# Fitting a nanobody to a DUF4286 family protein

A surface that mixes greasy and charged side chains poses an awkward chemical problem. A binder can gain by covering the nonpolar groups, but any polar group it buries loses its water and needs a new partner. The site considered here, on a DUF4286 family protein from Shewanella, is such a mixture, spread across helix, strand and loop. Our binder is a nanobody, a single antibody domain with three variable loops, CDR1, CDR2 and CDR3, on a supporting framework.

Target sequence: MIIYQVDLKIKNEVLVEYLSWLKPHIEKMMTFQGFLNAELCERVDLIDKGFSHFSVIYHLISEVDLQAYFDTYAKAMRDEGSKRFGDACQASRTVYRVNMSIERD

Starting nanobody: QVQLQESGGGLVQAGGSLRLSCAASGSVSGVLAMTWYRQAPGKQREWVATMLSGGTEFYASSVEGRFTLSRDNAKNTVYLQMNSLKPEDTAVYYCNLLTPDGNYWGQGTQVTVSS

Structure prediction before any mutation:
Amino acid sequence: MIIYQVDLKIKNEVLVEYLSWLKPHIEKMMTFQGFLNAELCERVDLIDKGFSHFSVIYHLISEVDLQAYFDTYAKAMRDEGSKRFGDACQASRTVYRVNMSIERD
Amino acid sequence: QVQLQESGGGLVQAGGSLRLSCAASGSVSGVLAMTWYRQAPGKQREWVATMLSGGTEFYASSVEGRFTLSRDNAKNTVYLQMNSLKPEDTAVYYCNLLTPDGNYWGQGTQVTVSS
Repeated sequence: MIIYQVDLKIKNEVLVEYLSWLKPHIEKMMTFQGFLNAELCERVDLIDKGFSHFSVIYHLISEVDLQAYFDTYAKAMRDEGSKRFGDACQASRTVYRVNMSIERD
Repeated sequence: QVQLQESGGGLVQAGGSLRLSCAASGSVSGVLAMTWYRQAPGKQREWVATMLSGGTEFYASSVEGRFTLSRDNAKNTVYLQMNSLKPEDTAVYYCNLLTPDGNYWGQGTQVTVSS
């Protein structure tokens, strides 16, 4: 299990347009091999005047699937956002391997 | 299918106040954001204010401190209280509702601020 986390810093004035665009963009990501689910999250513990902070958390089957995405589709998918929104949205990315999952009894 | 109805526009003197309403009807579920825009003649549409589903509010710098969002959850209605109105606030005000299924727009309400 791999977590691919995309952190988004979005100017408030374009937030609604960005979120409107983001949903079909996430749905397109979910068509790639090994992508299992995605969560769009609003960050609630940060105050950054003029900006909203969201994260898209993708769960993938394996590191091989994520590498295939990076090699094949990632540039095109990243260009879709940067071309439309430019400096109004900044993205950063983090990759995690899930070593253990613990469920409540 | 969501339908939006704006109301509360009109003519007001500079320094006056108006309260705009945006009432949503139809299959209203999963609302992510409710936003006010405005458009003056010959200008591009301008973002005014947004309320997220969690209650967080954002305002354009031109209206911050003068305009206030509020919500009546029972009526699926969002309000824009506009105080200390200026002639440059003259515009058609539009309500937008962002849902998982798409964007919905009202028909707009005219606000005219005379000097």

Residues are numbered sequentially along each chain, not by an antibody scheme. Every structure and every effect on binding described here is a computer prediction, not a measurement. At each step, a script mutates the best design so far, which we call the baseline, and the result is compared with it. The first baseline is the starting nanobody, which the prediction cannot place on the target with confidence.

## Step 1: N96V

Replacing N96 in the binder's CDR3 with valine is computed to be unfavorable. The mutation trades a polar amide for a branched hydrocarbon of similar size. Neither version has a dependable placement on the target, so contacts cannot explain the difference, and N96 stays.

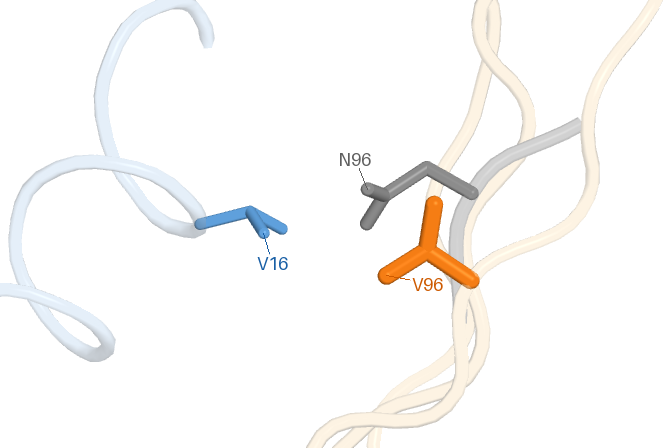
The N96V mutation near target V16, with the old side chain in gray, the new one in orange and the target in blue. These views use one predicted model apiece and draw its polar contacts as dashes; the text goes by what most predictions agree on, which may be fewer bonds.

## Step 2: L52F

In CDR2, L52F underperforms in silico. Phenylalanine offers more nonpolar surface than leucine, but as a flat, rigid ring that needs a matching space. The binding mode remains uncertain with either residue, and the baseline keeps its leucine.

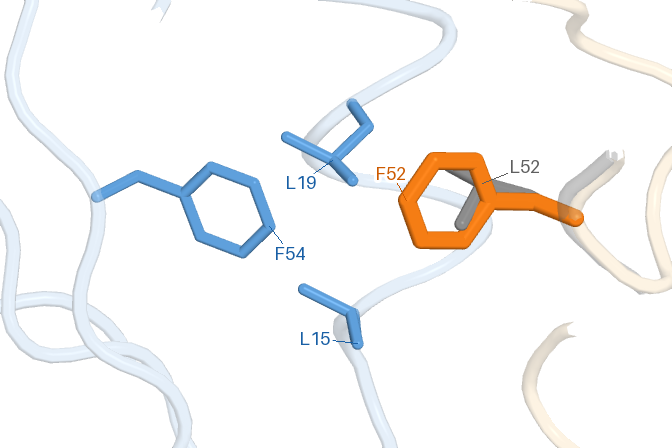
L52F with target L15, L19 and F54, the old binder superimposed on the new pose.

## Step 3: A33G

The CDR1 mutation A33G comes out behind in the prediction. Glycine removes a methyl group and gives the backbone more freedom, which can make a loop costlier to order. That is only a general possibility here, since the nanobody still has no reliable position on the target. A33 is retained.

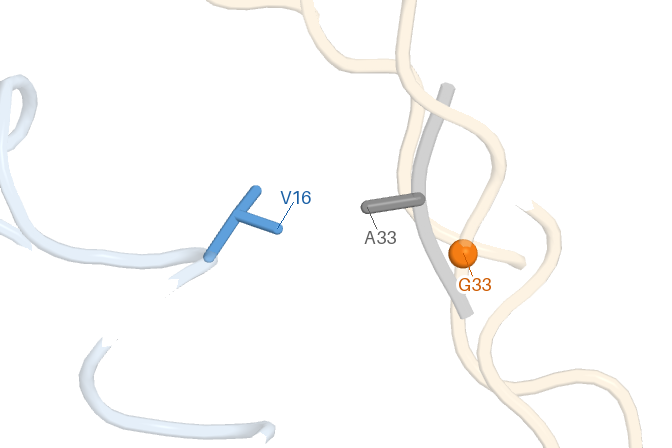
The A33G mutation, shown with target V16.

## Step 4: L98H

Putting histidine in place of CDR3 residue L98 gives a predicted loss. An aliphatic side chain becomes a polar ring that generally needs hydrogen-bond partners when buried. The complex is too uncertain to show whether this is the cause, and the mutation is dropped.

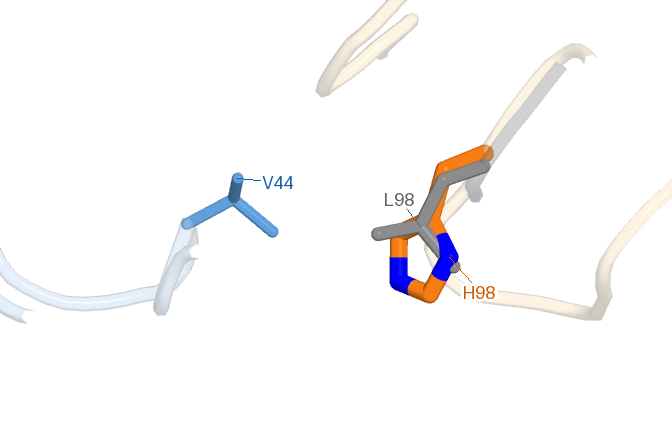
L98H beside target V44, with the old binder overlaid on the new pose.

## Step 5: T50G and N103Y

Together, T50G in CDR2 and N103Y in CDR3 are computed to be unfavorable. One removes a side chain and the other adds a large aromatic group. With no trustworthy pose and no test of either mutation alone, we cannot divide the effect between them. The starting sequence remains the baseline.

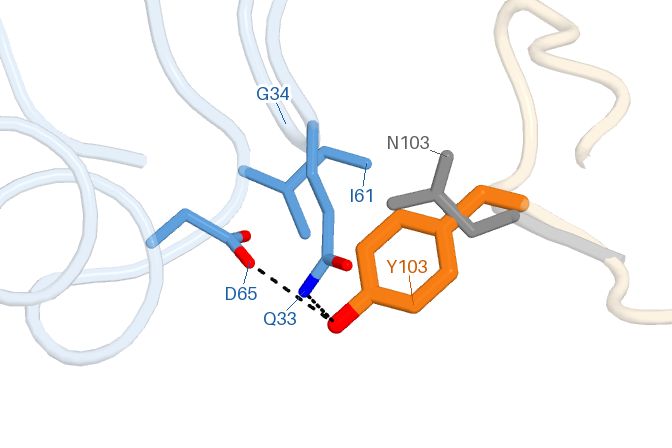
N103Y with target Q33, G34, I61 and D65, the old binder superimposed on the new pose.

## Step 6: G54S and T56L

The CDR2 pair G54S and T56L brings a large predicted gain, and the nanobody now adopts a defined pose. Binder S54 hydrogen-bonds to E42 on a target strand, through both backbone and side-chain interactions, and rests against target V44. Binder L56 lies against I47 in the same target loop as V44.

The chemistry is complementary: a serine hydroxyl can donate a hydrogen bond to a carboxylate, while leucine offers a nonpolar face to isoleucine. Because the mutations arrive together, the credit belongs to the pair. Both enter the baseline.

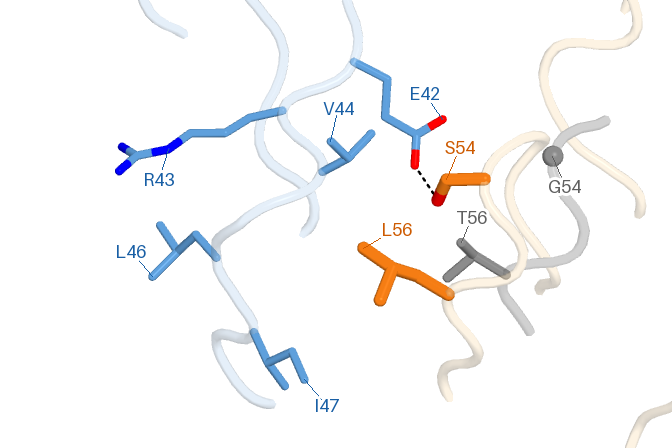
G54S and T56L, shown with target E42, R43, V44, L46 and I47.

## Step 7: L56G

With L56G, the binder underperforms the new baseline in silico. Glycine has no side chain to reach target I47 and makes no persistent contact with the target. The effect also spreads: binder S54 loses its backbone hydrogen bond to E42 and its contact with V44, and binder F58 parts from target F51. This suggests that leucine helps hold CDR2 in position, through its own packing or by being less flexible than glycine. L56 stays.

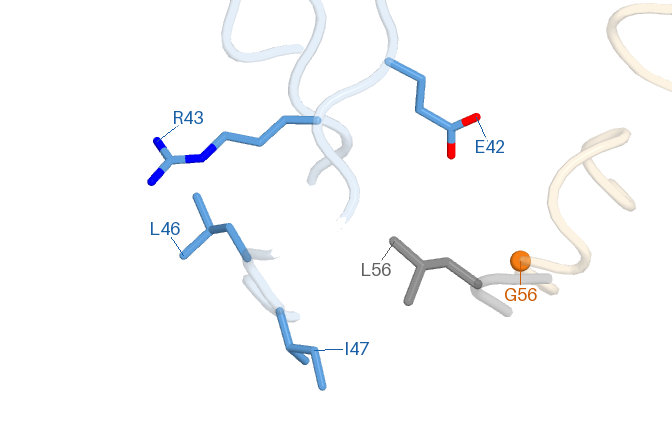
The L56G mutation among target E42, R43, L46 and I47.

## Step 8: S54F

Changing binder S54 to phenylalanine produces a large predicted loss. Serine hydrogen-bonds to target E42 and touches V44, whereas the mutant can no longer be placed with confidence at all. Phenylalanine might seem a natural partner for valine, but it has no hydroxyl to offer the carboxylate and is probably too bulky for this spot. The baseline keeps S54.

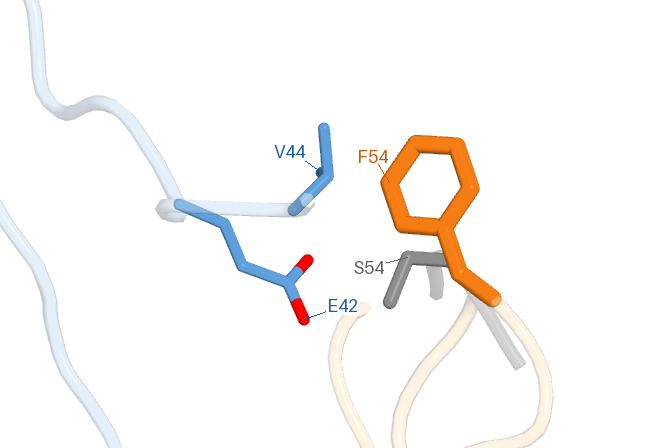
The S54F mutation, shown with target E42 and V44.

## Step 9: L32I

The CDR1 mutation L32I comes out ahead in the prediction. Leucine only grazes target L40, while isoleucine settles against the ring of F54 on a target strand. These side chains are isomers, so the difference is one of shape: isoleucine branches closer to the backbone. That geometry appears to present its nonpolar surface better to the target's ring. I32 is carried forward.

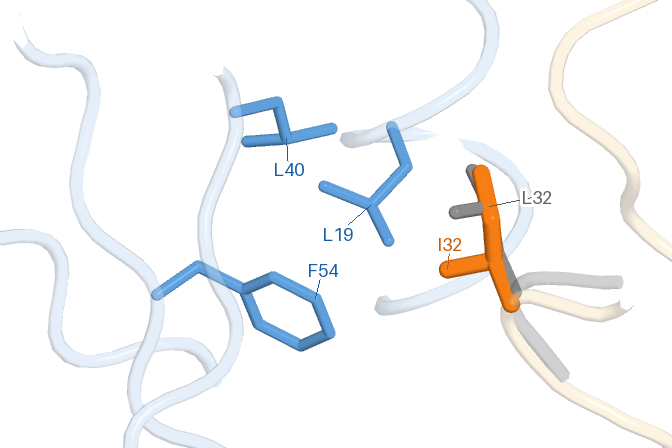
The L32I mutation with target L19, L40 and F54.

## Step 10: F58H

In CDR2, F58H is computed to be favorable. Phenylalanine lies against target N12 and F51. Histidine gives up the F51 contact but stays against N12, and it forms hydrogen bonds to both N12 and S52 of the target. Nearby, binder S53 gains a backbone hydrogen bond to target E42.

Histidine keeps a flat ring while adding nitrogens that can donate or accept hydrogen bonds. Next to an amide and a serine, this seems to be worth more than the lost aromatic contact. H58 joins the baseline.

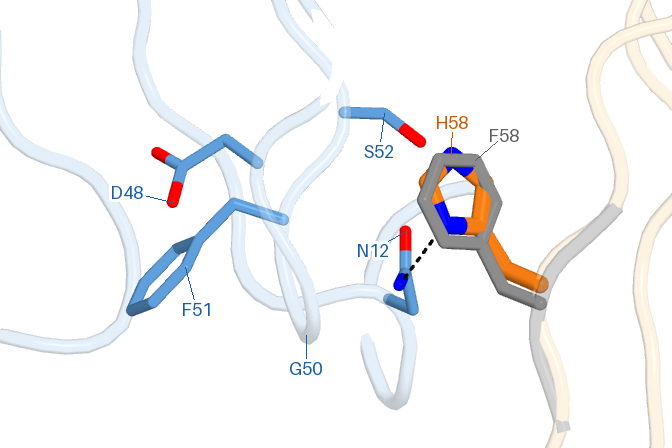
The F58H mutation among target N12, D48, G50, F51 and S52.

## Step 11: T35H

The mutation T35H, in CDR1, falls far behind in the prediction. Threonine touches V16 on a target helix, and the larger histidine reaches both V16 and L15. Meanwhile, the backbone hydrogen bond between binder S53 and target E42 disappears.

Touching more of the target is not necessarily an advantage. A plausible reading is that a polar ring is a poor match for these aliphatic residues, and that its bulk shifts the binder enough to disturb CDR2. T35 is kept.

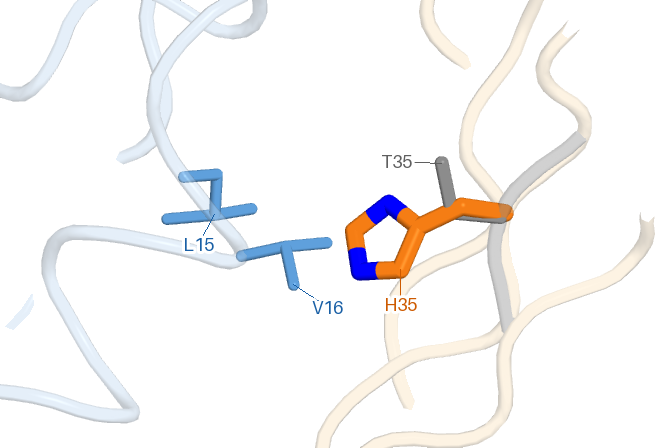
The T35H mutation beside target L15 and V16.

## Step 12: S54T

Substituting threonine for binder S54 is computed to be strongly unfavorable. The new residue still hydrogen-bonds to target E42 and now presses against it, but it loses the backbone hydrogen bond to E42 and the contact with V44. Binder S53 loses its backbone bond to E42 as well.

Threonine is only a methyl group larger than serine, yet that branch probably prevents the loop from lying close against the target strand. A hydroxyl alone is not enough, and S54 remains.

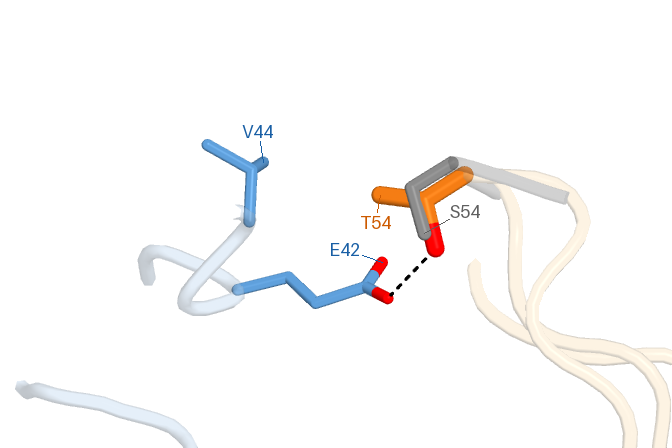
The S54T mutation with target E42 and V44.

## Step 13: H58F and D101T

Combining H58F in CDR2 with D101T in CDR3 leads to a large predicted loss. Phenylalanine returns to its contacts with target N12 and F51, without the hydrogen bonds to target N12 and S52. The backbone bond from binder S53 to E42 also goes. At binder position 101, aspartate and threonine alike only brush target K23.

Step 10 isolates the exchange at position 58, so reversing it probably explains part of the loss. Removing a negative charge near a lysine may add to it, but the contacts do not show this. Neither mutation is kept.

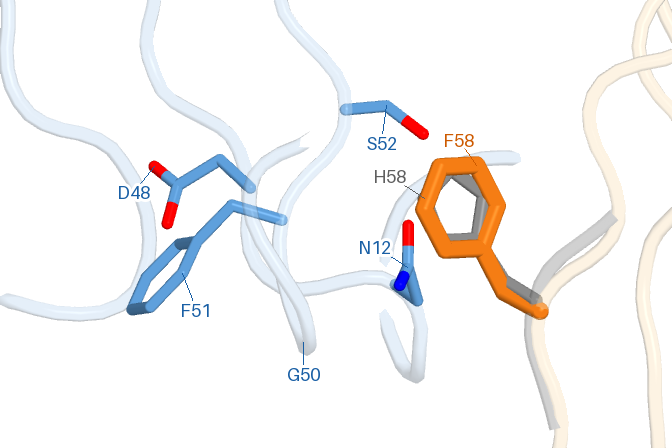
The H58F mutation, shown with target N12, D48, G50, F51 and S52.

## Step 14: L52F

Tried on the current baseline, L52F underperforms by a wide margin in silico. Binder L52 nestles against target E42 and F54, and with phenylalanine in its place the pose becomes unreliable. The larger, stiffer ring probably does not fit the space that leucine fills. The direction agrees with step 2, although only now is there a defined interface to interpret. L52 stays.

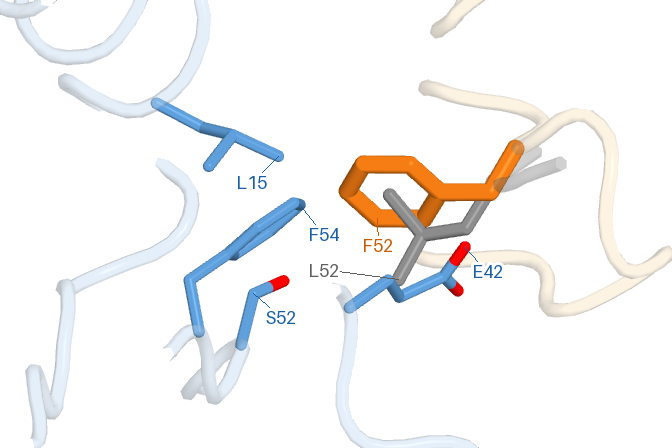
The L52F mutation with target L15, E42, S52 and F54.

## Step 15: S54D and P100T

The pairing of S54D in CDR2 with P100T in CDR3 comes out far behind in the prediction. Aspartate brings a negative charge close to target E42, replacing serine's hydrogen bonds and its contact with V44. Threonine preserves the backbone hydrogen bond that proline makes with target K23. Elsewhere, binder L52 separates from target F54, binder N96 from V16, and binder S53 loses its backbone bond to E42.

Repulsion between carboxylates is the likeliest cause. However, removing proline could also loosen CDR3, and the two effects are not separated. The baseline is unchanged.

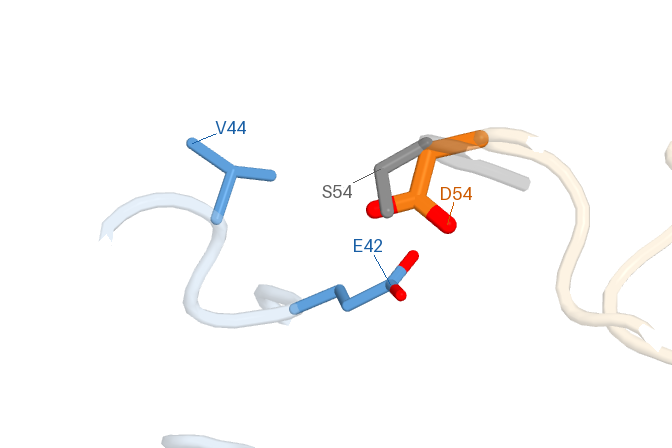
The S54D mutation beside target E42 and V44.

## Step 16: N103Q

In CDR3, N103Q is computed to be about neutral. Asparagine and glutamine both hydrogen-bond to S20 on the target helix. Glutamine carries the same amide on a chain one carbon longer, and this position apparently accommodates either reach. With no clear predicted gain, the baseline retains N103.

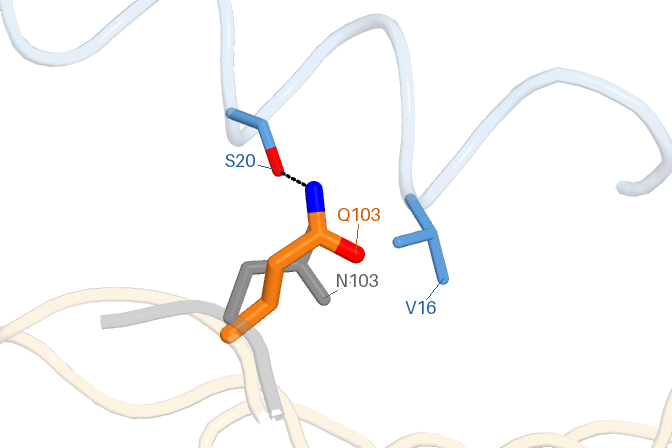
The N103Q mutation with target V16 and S20.

## The resulting design

The best design overall is the baseline established at step 10, carrying L32I, G54S, T56L and F58H. It far outperforms the starting nanobody in silico and has a confidently modelled interface.

Final nanobody: QVQLQESGGGLVQAGGSLRLSCAASGSVSGVIAMTWYRQAPGKQREWVATMLSSGLEHYASSVEGRFTLSRDNAKNTVYLQMNSLKPEDTAVYYCNLLTPDGNYWGQGTQVTVSS

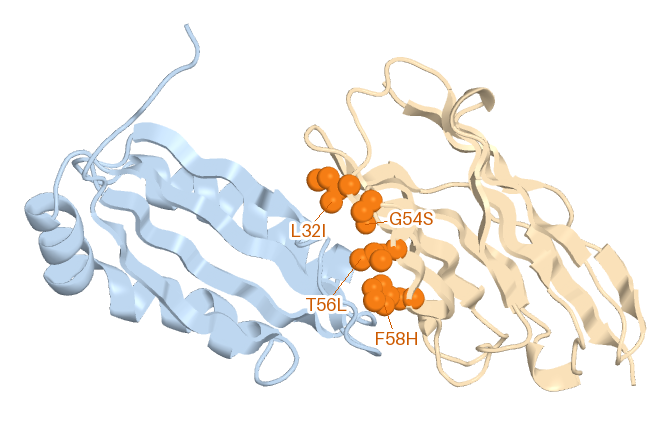
The whole final complex, with the target in pale blue, the binder in pale orange and the side chains that differ from the start as orange spheres.

## What the target asks of a binder

Above all, the predictions favor a CDR2 that fits closely around target E42. Binder S53 and S54 hydrogen-bond to this glutamate, and position 54 does best with a small, uncharged, unbranched hydroxyl side chain. At binder position 58 they favor histidine, whose polar ring can engage target N12 and S52. Leucine is preferred to glycine at position 56, perhaps for supporting the loop, since its contact with I47 is not an established part of the final interface.

The nonpolar patches are predicted to suit side chains of modest size. Binder I32 and L52 meet target F54, binder T35, Y37 and N96 surround target V16, and binder L98 covers target L19. Binder P100 makes a backbone hydrogen bond with K23, and either amide at position 103 can pair with S20. The framework also contributes, with W47 against target N12 and E13 and E64 in a salt bridge with target K49, although no step tests these contacts.

The predictions argue against bulky rings at binder positions 35, 52 and 54, against branching at 54, and probably against a negative charge beside E42. They favor keeping CDR2 seated on that glutamate, because a backbone hydrogen bond to it, or the pose itself, disappears in every large predicted loss.